The site on bacterial 5-hydroxyisourate hydrolase posed a mixed chemical problem. Exposed leucines lay beside histidines, threonines and an arginine, so a binder had to cover greasy surface while accommodating polar groups that would otherwise be satisfied by water.

Target sequence: MISTHILDTTKGVAAKGVAVTLEKQEGASWTKIGSDKTNADGRIVFDCPKVAGVYRLTFMVEDYFKGEEHFFMNTPIIFNIKNTERKYHVPMLLNPYGYSTYRGT

Starting antibody Fv: VH: EVQLVQSGAEVKKPGASVKVSCKASGYTSGVYVVHWVRQAPGQGLEWIGGILPVQGQAKYRRKFQGRVTMTADTSTSTVYMELSSLRSEDTAVYYCTRTPVFPDDGYDEYWGQGTLVTVSS VL: DVQVTQSPSSLSASVGDRVTITCRSSQSIKPSSFYNTLSWYLHKPGKAPQLLIYGISNRASGVPDRFSGSGSGTDFTLTISSLQPEDFATYYCLQNSLWSWTFGQGTKVEIK

Modelled complex:
């Protein structure tokens, strides 16, 4: 299970409605696993196979900031899953000109 | 275990500035805001503002806007609060506290020991 | 701006008493929101404040079971089910978001 949680650090609120796509690397290409938008709490949980490998979350922050000055269009985050027996949480701190991400608990 | 250690007590004259440091030791996962809270003699707790060191963003209570600056040095795990144009009513014990940004990472909150700032003529 | 009012301002109680402190926020607080919520603190002279309850009803690590928090909307309660000698202190509620903290004025709990 792979999840994310997005916080708008400028406004101090959960970032609702951010589109996020999850993919898994298959050879030289990427296979889509799921796509969703963050809920009112800024969260998405992807139902994904318990398979080790390289995954990519792409955050479509452009539409979230529509009508406001901002720098990033989409932000791909690539990570490796070795232990399939745990949950993986990849939160994002988002402002118009920057973001921070890390592996949560 | 995380410890927050603040700089020592200060005595200042009205119109001066004070810069209080808050250094974290120990490791935790996750991302934190450092908030500053003070208590003047005979008064309750008062929030001053907070800083998110990972992005360098700070926000201040309106009462302190223009007199307070919070900065962070992530290389030393230290945050600073500078209060300028000191008045006698700024005499207080100043606390730093570190709270997680995402409650999903556990909710461990840590407080510094407090720093007495005395403003007297 | 958010206003936070505690009741009572002070109270006298004996060891073993059940103590209830109330907190009213001018802003409605949703139970599931971690970024706009209510917390309770204990404060003794010469010590840093101690978090008791976060997110309306969650006990902080190491806080005894006799402390509980409840409430919704604008009205919140801290309950101490059986007061102990170490519980004589000033208690604060805090309405907090990421960038805004508003403390109540405090409730002093004194020995009767």
């Amino acid at each position: 299970m792979i999840s994310t949680h997005i916080l708008d650090t400028t406004k101090g609120v959960a970032a609702k409605g951010v589109a996020v796509t999850l993919e898994k690397q298959e050879g030289a290409s990427w296979t889509k696993i799921g796509s969703d938008k963050t809920n009112a709490d800024g969260r998405i949980v992807f139902d994904c196979p318990k398979v080790a490998g390289v995954y990519r979350l792409t955050f479509m922050v452009e539409d979230y900031f529509k009508g406001e000055e901002h720098f990033f269009m989409n932000t791909p985050i690539i990570f490796n899953i070795k232990n399939t027996e745990r949950k993986y949480h990849v939160p994002m701190l988002l402002n118009p000109y920057g973001y921070s991400t890390y592996r949560g608990t | 275990e995380v410890q927050l250690v603040q700089s020592g007590a200060e005595v200042k004259k009205p119109g001066a500035s004070v810069k209080v440091s808050c250094k974290a030791s120990g490791y935790t996962s996750g991302v934190y805001v450092v908030h500053w809270v003070r208590q003047a003699p005979g008064q309750g707790l008062e929030w001053i503002g907070g800083i998110l060191p990972v992005q360098g963003q700070a926000k201040y209570r309106r009462k302190f806007q223009g007199r307070v600056t919070m900065t962070a040095d992530t290389s030393t795990s230290t945050v600073y609060m500078e209060l300028s144009s000191l008045r006698s009513e700024d005499t207080a014990v100043y606390y730093c506290t570190r709270t997680p940004v995402f409650p999903d990472d556990g909710y461990d909150e840590y407080w510094g020991q407090g720093t007495l700032v005395t403003v007297s003529s | 701006d958010v206003q936070v009012t505690q009741s009572p301002s002070s109270l006298s109680a004996s060891v073993g008493d059940r103590v209830t402190i109330t907190c009213r926020s001018s802003q409605s607080i949703k139970p599931s929101s971690f970024y706009n919520t209510l917390s309770w603190y204990l404060h003794k002279p010469g010590k840093a404040p101690q978090l008791l309850i976060y997110g309306i009803s969650n006990r902080a690590s190491g806080v005894p079971d006799r402390f509980s928090g409840s409430g919704s909307g604008t009205d919140f309660t801290l309950t101490i089910s059986s007061l102990q000698p170490e519980d004589f202190a000033t208690y604060y509620c805090l309405q907090n978001s990421l960038w805004s903290w508003t403390f109540g004025q405090g409730t002093k709990v004194e020995i009767k």

Every effect described here came from a model's assessment of a predicted interface, so structures and outcomes alike were computed, not measured. Binder residues are marked HC (heavy chain) or LC (light chain), and unmarked residues are the target's. Numbering runs sequentially along each chain. Each mutant was compared with its parent, the best design up to then.

## Mutant 1: HC V34F, Q57E and E109V

HC Q57 hydrogen-bonded to T9, while HC V34 and HC E109 had no lasting target contact. In this mutant, the binder's predicted hold was unchanged. HC E57 kept the bond, suggesting that either amide or carboxylate suited T9, and the other two positions remained uninvolved.

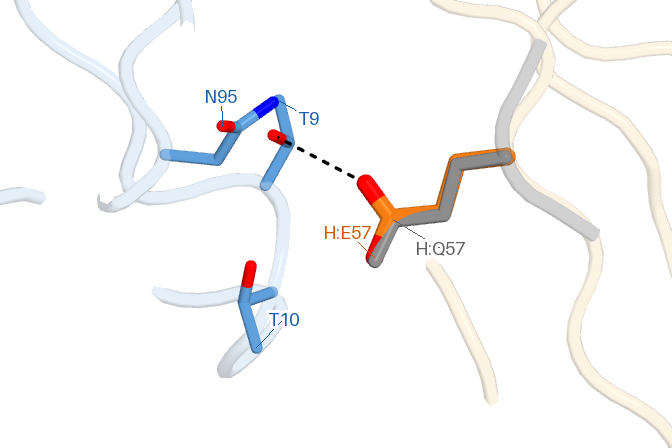
HC Q57E near T9, T10 and N95, with the old side chain gray, the new one orange and target residues blue. Only one of the repeated predictions is pictured each time, with dashes for its possible hydrogen bonds; a bond that most other predictions lack is treated as absent in the text.

## Mutant 2: HC Q55L and F102W, LC Y35T

HC Q55 hydrogen-bonded to T9, N95 and the L93 backbone. HC F102 lay against H5, L7, P91, L93 and Y102, and LC Y35 contacted H5 and L7. The mutant's modelled grip was no tighter or looser than before.

HC L55 covered T9, L93, G98 and Y99, HC W102 occupied much the same patch as phenylalanine, and LC T35 shifted to G12 and V13. Gains and losses may have cancelled.

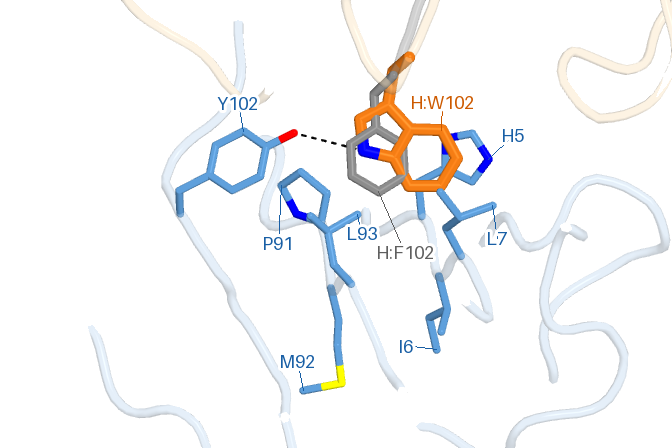
HC F102W among H5, L7, P91, L93 and Y102.

## Mutant 3: HC D104W

HC D104, in CDR-H3, hydrogen-bonded to H5 and H89 and formed a salt bridge with R43. The mutation was predicted to be neutral for binding. Tryptophan rested against H5, H89 and P91, and its backbone bonded to T105, perhaps compensating for the lost polar interactions.

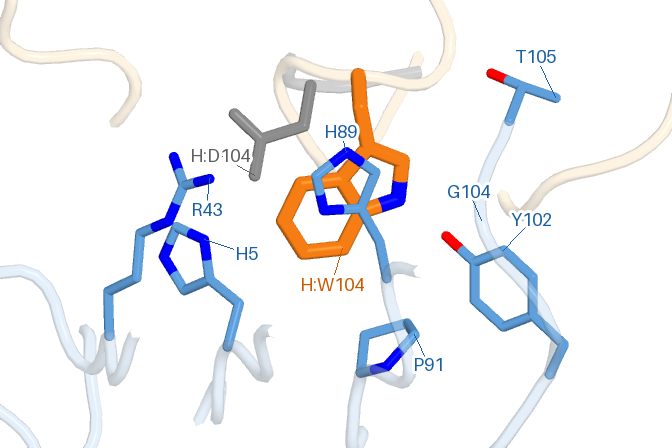
HC D104W beside H5, R43, H89 and P91.

## Mutant 4: HC Q55K and F102T, LC Y35I

These mutations replaced the glutamine bonded to T9 and N95 and both aromatic rings contacting H5 and L7. Taken together, they appeared to disfavor predicted binding strongly. The binder could not be placed reliably, so no contacts explained the drop.

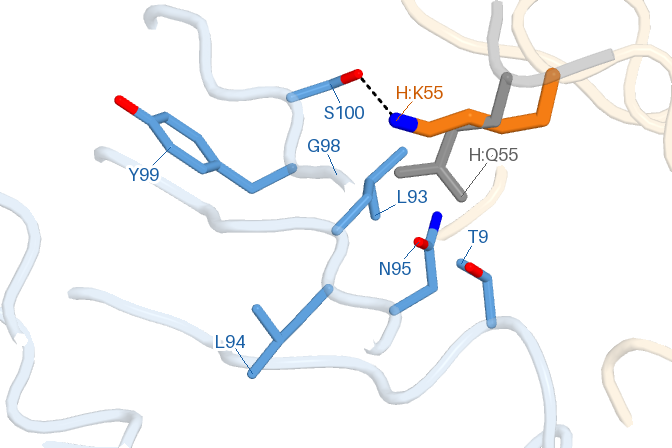
HC Q55K with T9, L93 and N95.

## Mutant 5: HC V31L, V54K and D104Q

HC V31 touched L93 and Y102, HC V54 grazed L93 and S100, and HC D104 engaged H5, H89 and R43. Computed against the parent, the outcome was flat for binding, leaving the starting design in place.

HC L31 kept its partners, while HC K54 found none. HC Q104 bonded to H89 and, through its backbone, T105, but lacked the salt bridge, and HC Q55 lost its hydrogen bonds. The contacts did not show why these losses cost so little.

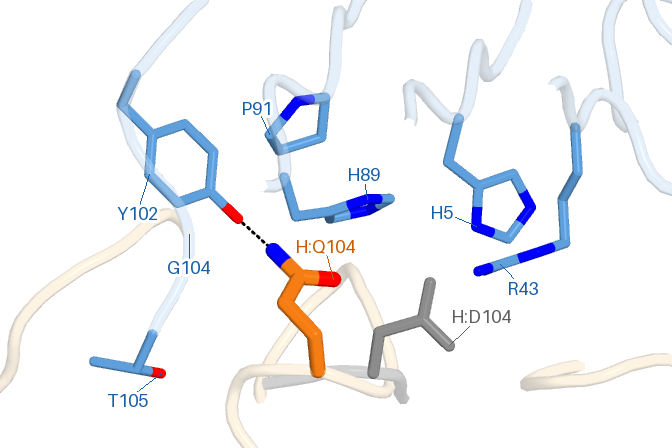
HC D104Q near H5, R43, H89 and T105.

## Mutant 6: HC D104E

This mutation lengthened the acid facing H5, H89 and R43 by one methylene. The binder's predicted hold was far stronger, and the mutant became the parent.

Glutamate kept the hydrogen bonds and salt bridge while also nestling against both histidines. HC P103 gained contact with H5 as LC Y35 lost it. The extra reach probably seated the carboxylate more comfortably among its partners.

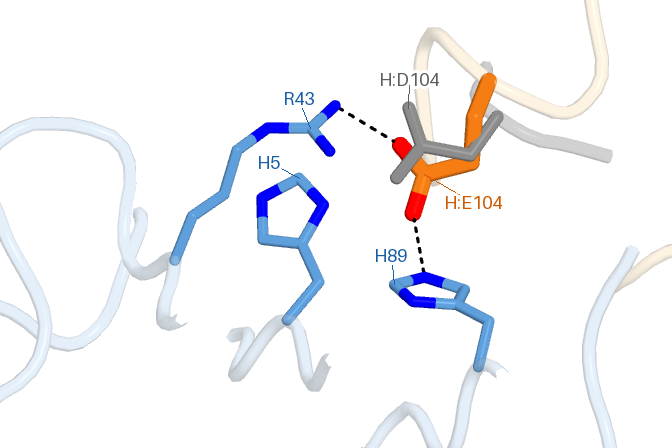
HC D104E with H5, R43 and H89.

## Mutant 7: HC F102N

In the new parent, HC F102 covered H5, L7, P91 and L93. The mutant's computed grip was much looser than before. Asparagine hydrogen-bonded to H5 and H89 but abandoned the nonpolar residues, and HC E104 lost H5. Polar bonds apparently could not repay the loss of a buried ring.

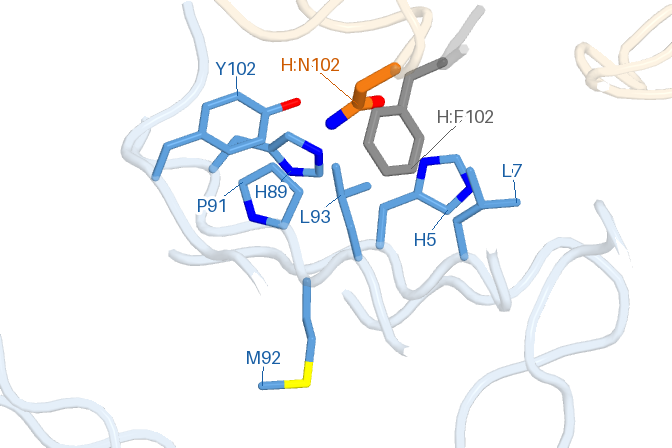
HC F102N among H5, L7, H89, P91 and L93.

## Mutant 8: HC V54D, LC Y35L and L98S

HC V54 skimmed L93 and S100, LC Y35 lay on L7, V13 and A14, and LC L98 touched G12. The combination was predicted to be highly unfavorable for binding.

The replacements kept those neighbors, and LC S98 added a bond to the G12 backbone. However, hydrogen bonds from HC E104 to H89 and from LC W99 to the T9 backbone disappeared. These indirect losses may have mattered, but no single mutation could be blamed.

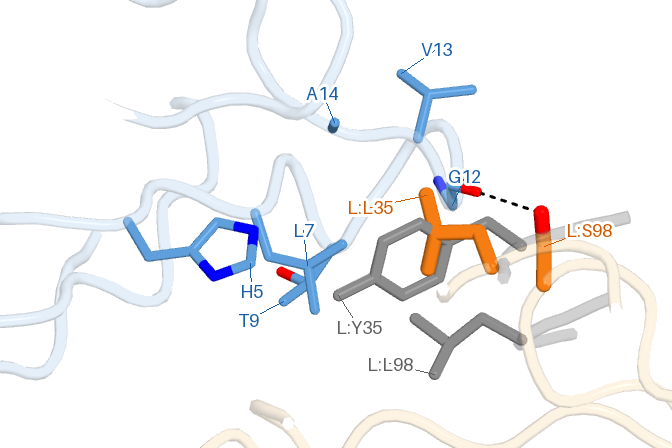
LC Y35L and LC L98S near L7, G12, V13 and A14.

## Mutant 9: HC V31D

HC V31, in CDR-H1, leaned on L93 and Y102. Taken on its own, the mutation appeared to disfavor binding in the model. Aspartate touched the same pair, while HC E104 lost its bond to H89. Stripping water from a charge beside nonpolar side chains was probably costly.

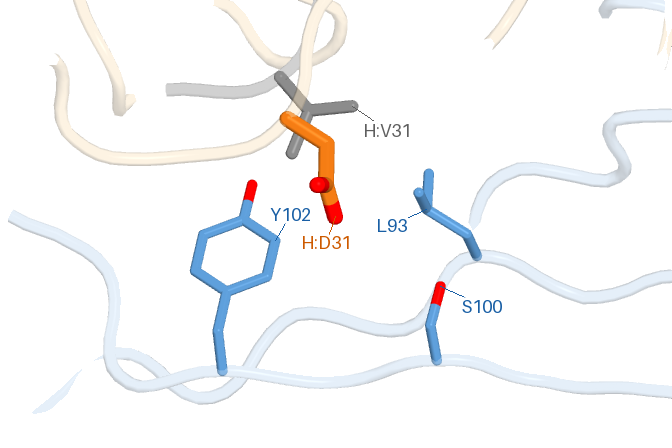
HC V31D beside L93, S100 and Y102.

## Mutant 10: HC V31K and F102Q, LC L98R

HC V31 contacted L93 and Y102, HC F102 the patch around L7 and P91, and LC L98 touched G12. Against the parent, the computed outcome was sharply negative for binding. No dependable arrangement of the complex emerged, though trading three hydrophobic side chains for polar or charged ones was a plausible cause.

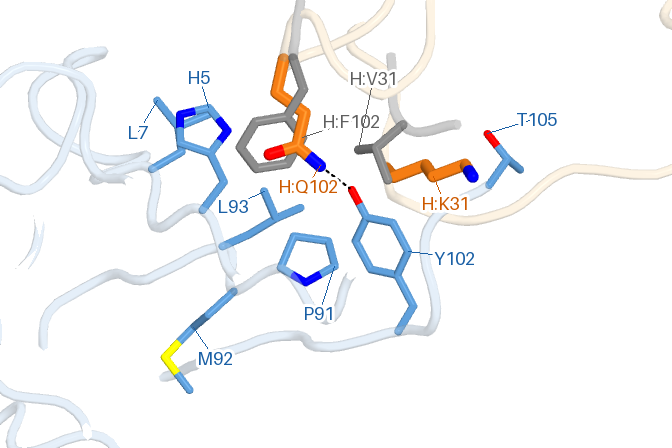
HC F102Q and HC V31K with L7, P91, L93 and Y102.

## Mutant 11: HC P103Q

HC P103 sat against H5. In this mutant, the binder's expected hold was weaker. Glutamine made no persistent contact, and both HC V101 and LC Y35 lost L7, although LC F34 reached H5 and L7. Proline may have been holding CDR-H3 in a useful shape.

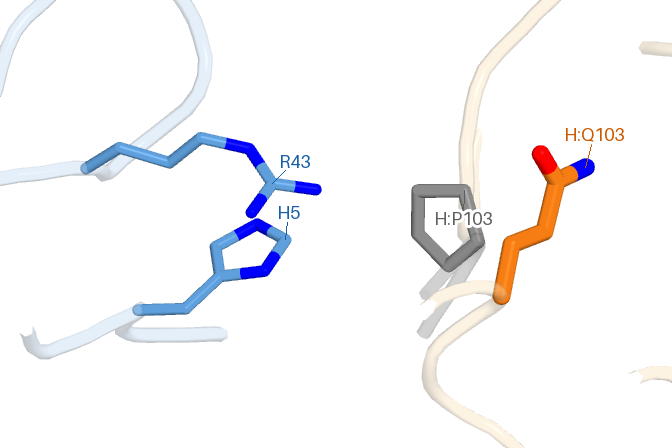
HC P103Q near H5 and R43.

## Mutant 12: HC V31P

The valine at HC position 31 rested on L93 and Y102. The mutant's predicted grip was tighter than before, and it became the parent.

Proline touched the same residues, and HC Q55 added packing against T9. So small a contact change explained little. Proline may have steadied CDR-H1 while keeping the position nonpolar, as aspartate had not.

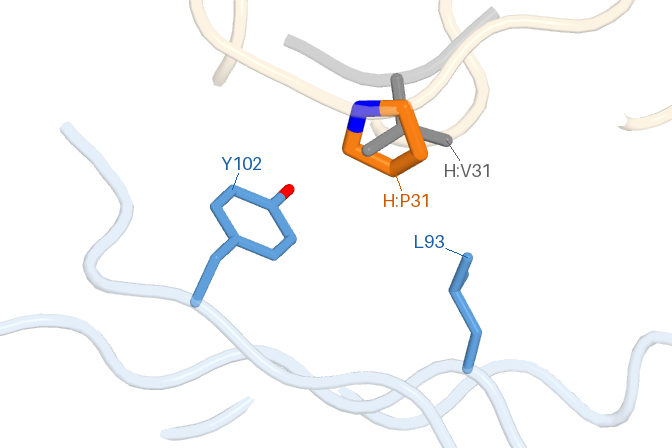
HC V31P beside L93 and Y102.

## Mutant 13: HC E104M

HC E104 bonded to H5 and H89 and paired with R43. The mutation was computed to be very unfavorable for binding. Methionine only brushed R43 and T105, and HC V101 lost L7. Together with the aspartate comparison, this suggested that glutamate's advantage required both its length and its carboxylate.

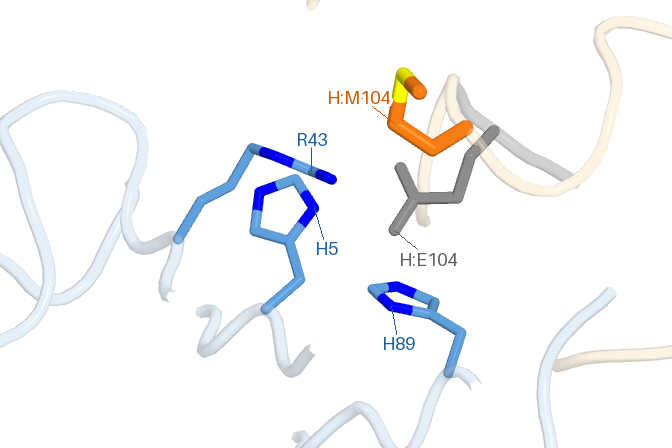
HC E104M with H5, R43 and H89.

## Mutant 14: HC Q55F, LC K30P and F34E

HC Q55, in CDR-H2, bonded to T9, N95 and the L93 backbone, while neither CDR-L1 residue consistently reached the target. Taken as a set, the mutations appeared to favor predicted binding, and all three were carried forward.

HC F55 spread across T9, L93, N95, G98, Y99 and S100. LC E34 formed a salt bridge with R43, and LC P30 stayed out of contact. Broader packing, the added charge pair or both could have helped, but their effects were not separated.

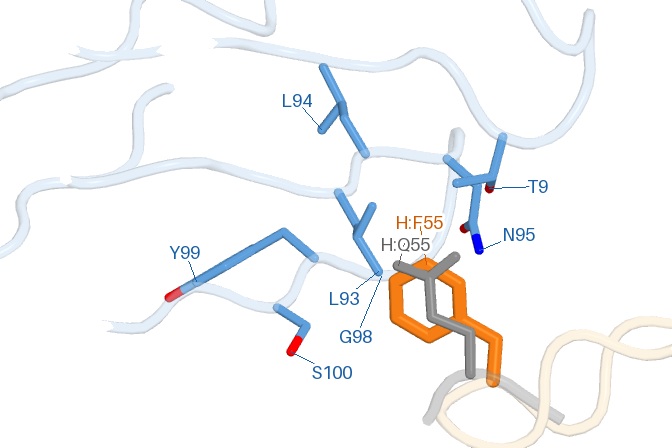
HC Q55F among T9, L93, N95, G98, Y99 and S100.

## Mutant 15: HC G30A, F102N and P103Y

HC F102 covered H5, L7, P91, L93 and Y102, whereas HC G30 just reached Y102 and HC P103 now only grazed H5 and R43. Computed against the parent, the result was strongly negative for binding.

HC N102 made only a hydrogen bond to Y102, HC A30 remained marginal, and HC Y103 had no stable partner. Losing the ring probably sufficed, since HC F102N alone had been very damaging in mutant 7.

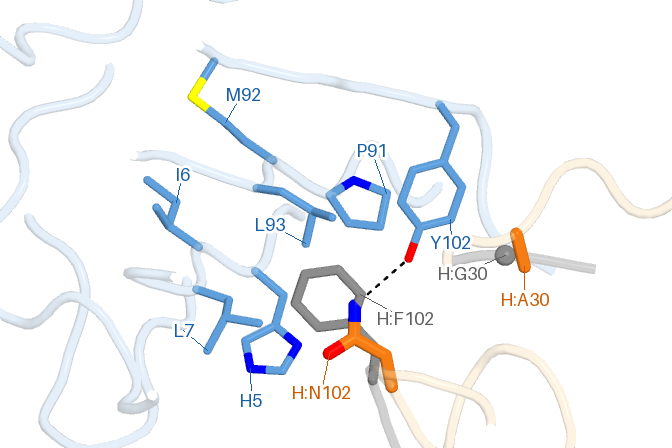
HC F102N and HC G30A near H5, L7, P91, L93 and Y102.

## Mutant 16: HC F55I

HC F55 spanned T9, L93, N95 and G98 through S100. With isoleucine there, the binder's modelled hold was weaker. Only the T9 contact survived, and HC L52 lost L93. A compact, branched side chain seemed unable to cover these strands as the flat ring had.

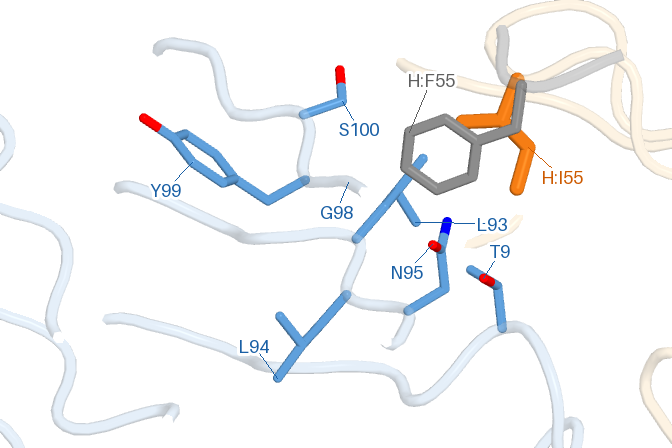
HC F55I with T9, L93, N95 and Y99.

## Mutant 17: HC F102R

The ring of HC F102 lay among H5, L7, P91, L93 and Y102. The mutant's predicted grip was far looser than before. Arginine bonded to H5 and H89 and still touched P91, but it left both leucines and brought positive charge near R43. Lost hydrophobic contact and repulsion probably both contributed.

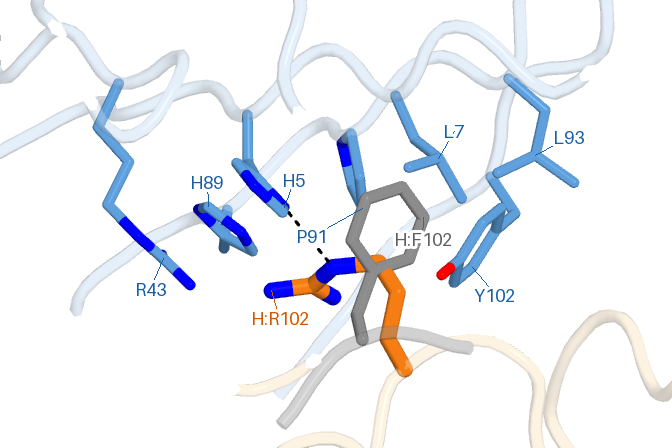
HC F102R among H5, L7, R43, H89 and L93.

## Mutant 18: HC S29H

HC S29, in CDR-H1, made only glancing contact with T105. The mutation was neutral for computed binding and was not kept. Histidine met Y102 and G104 and bonded to the R103 backbone. Contacts near the target's C-terminus may have been too exposed or mobile to add much.

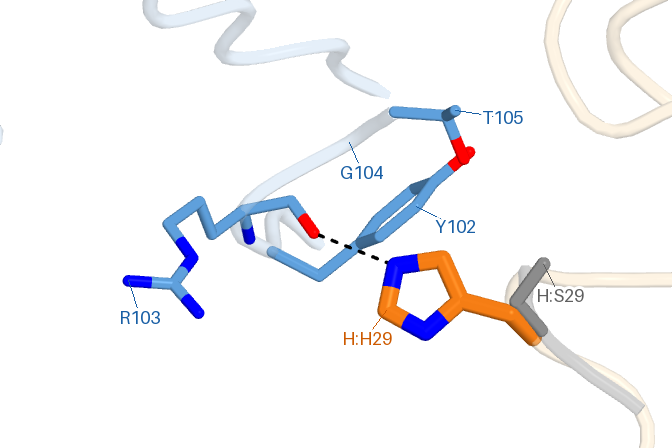
HC S29H beside Y102, R103, G104 and T105.

## What the predictions favored

Mutant 14 was the best overall, carrying HC V31P, Q55F and D104E with LC K30P and F34E. Its interface was modelled with confidence, and its predicted binding was far better than that of the starting design.

Final sequence: VH: EVQLVQSGAEVKKPGASVKVSCKASGYTSGPYVVHWVRQAPGQGLEWIGGILPVFGQAKYRRKFQGRVTMTADTSTSTVYMELSSLRSEDTAVYYCTRTPVFPEDGYDEYWGQGTLVTVSS VL: DVQVTQSPSSLSASVGDRVTITCRSSQSIPPSSEYNTLSWYLHKPGKAPQLLIYGISNRASGVPDRFSGSGSGTDFTLTISSLQPEDFATYYCLQNSLWSWTFGQGTKVEIK

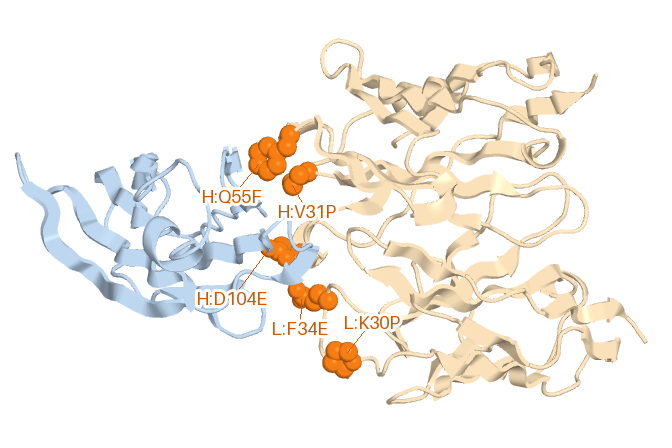
The whole final complex, with the target pale blue, the binder pale orange and side chains that differ from the start as orange spheres.

The predictions favored an aromatic ring at HC 102 over L7, P91 and L93, next to a glutamate at HC 104 reaching H5, H89 and R43. They preferred phenylalanine to isoleucine at HC 55, and proline at HC 31 and HC 103. An acid at LC 34 offered R43 another partner, though it was never tested alone. Around these positions, LC Y35 and LC L98 covered L7, while HC Q57 and LC W99 hydrogen-bonded to T9.

The changes to avoid were polar or positive residues at HC 102, an acid at HC 31, and methionine in place of the HC 104 glutamate. In these models, the target rewarded nonpolar cover over its leucines and a well-placed carboxylate at its histidines and arginine more than extra contacts at the rim.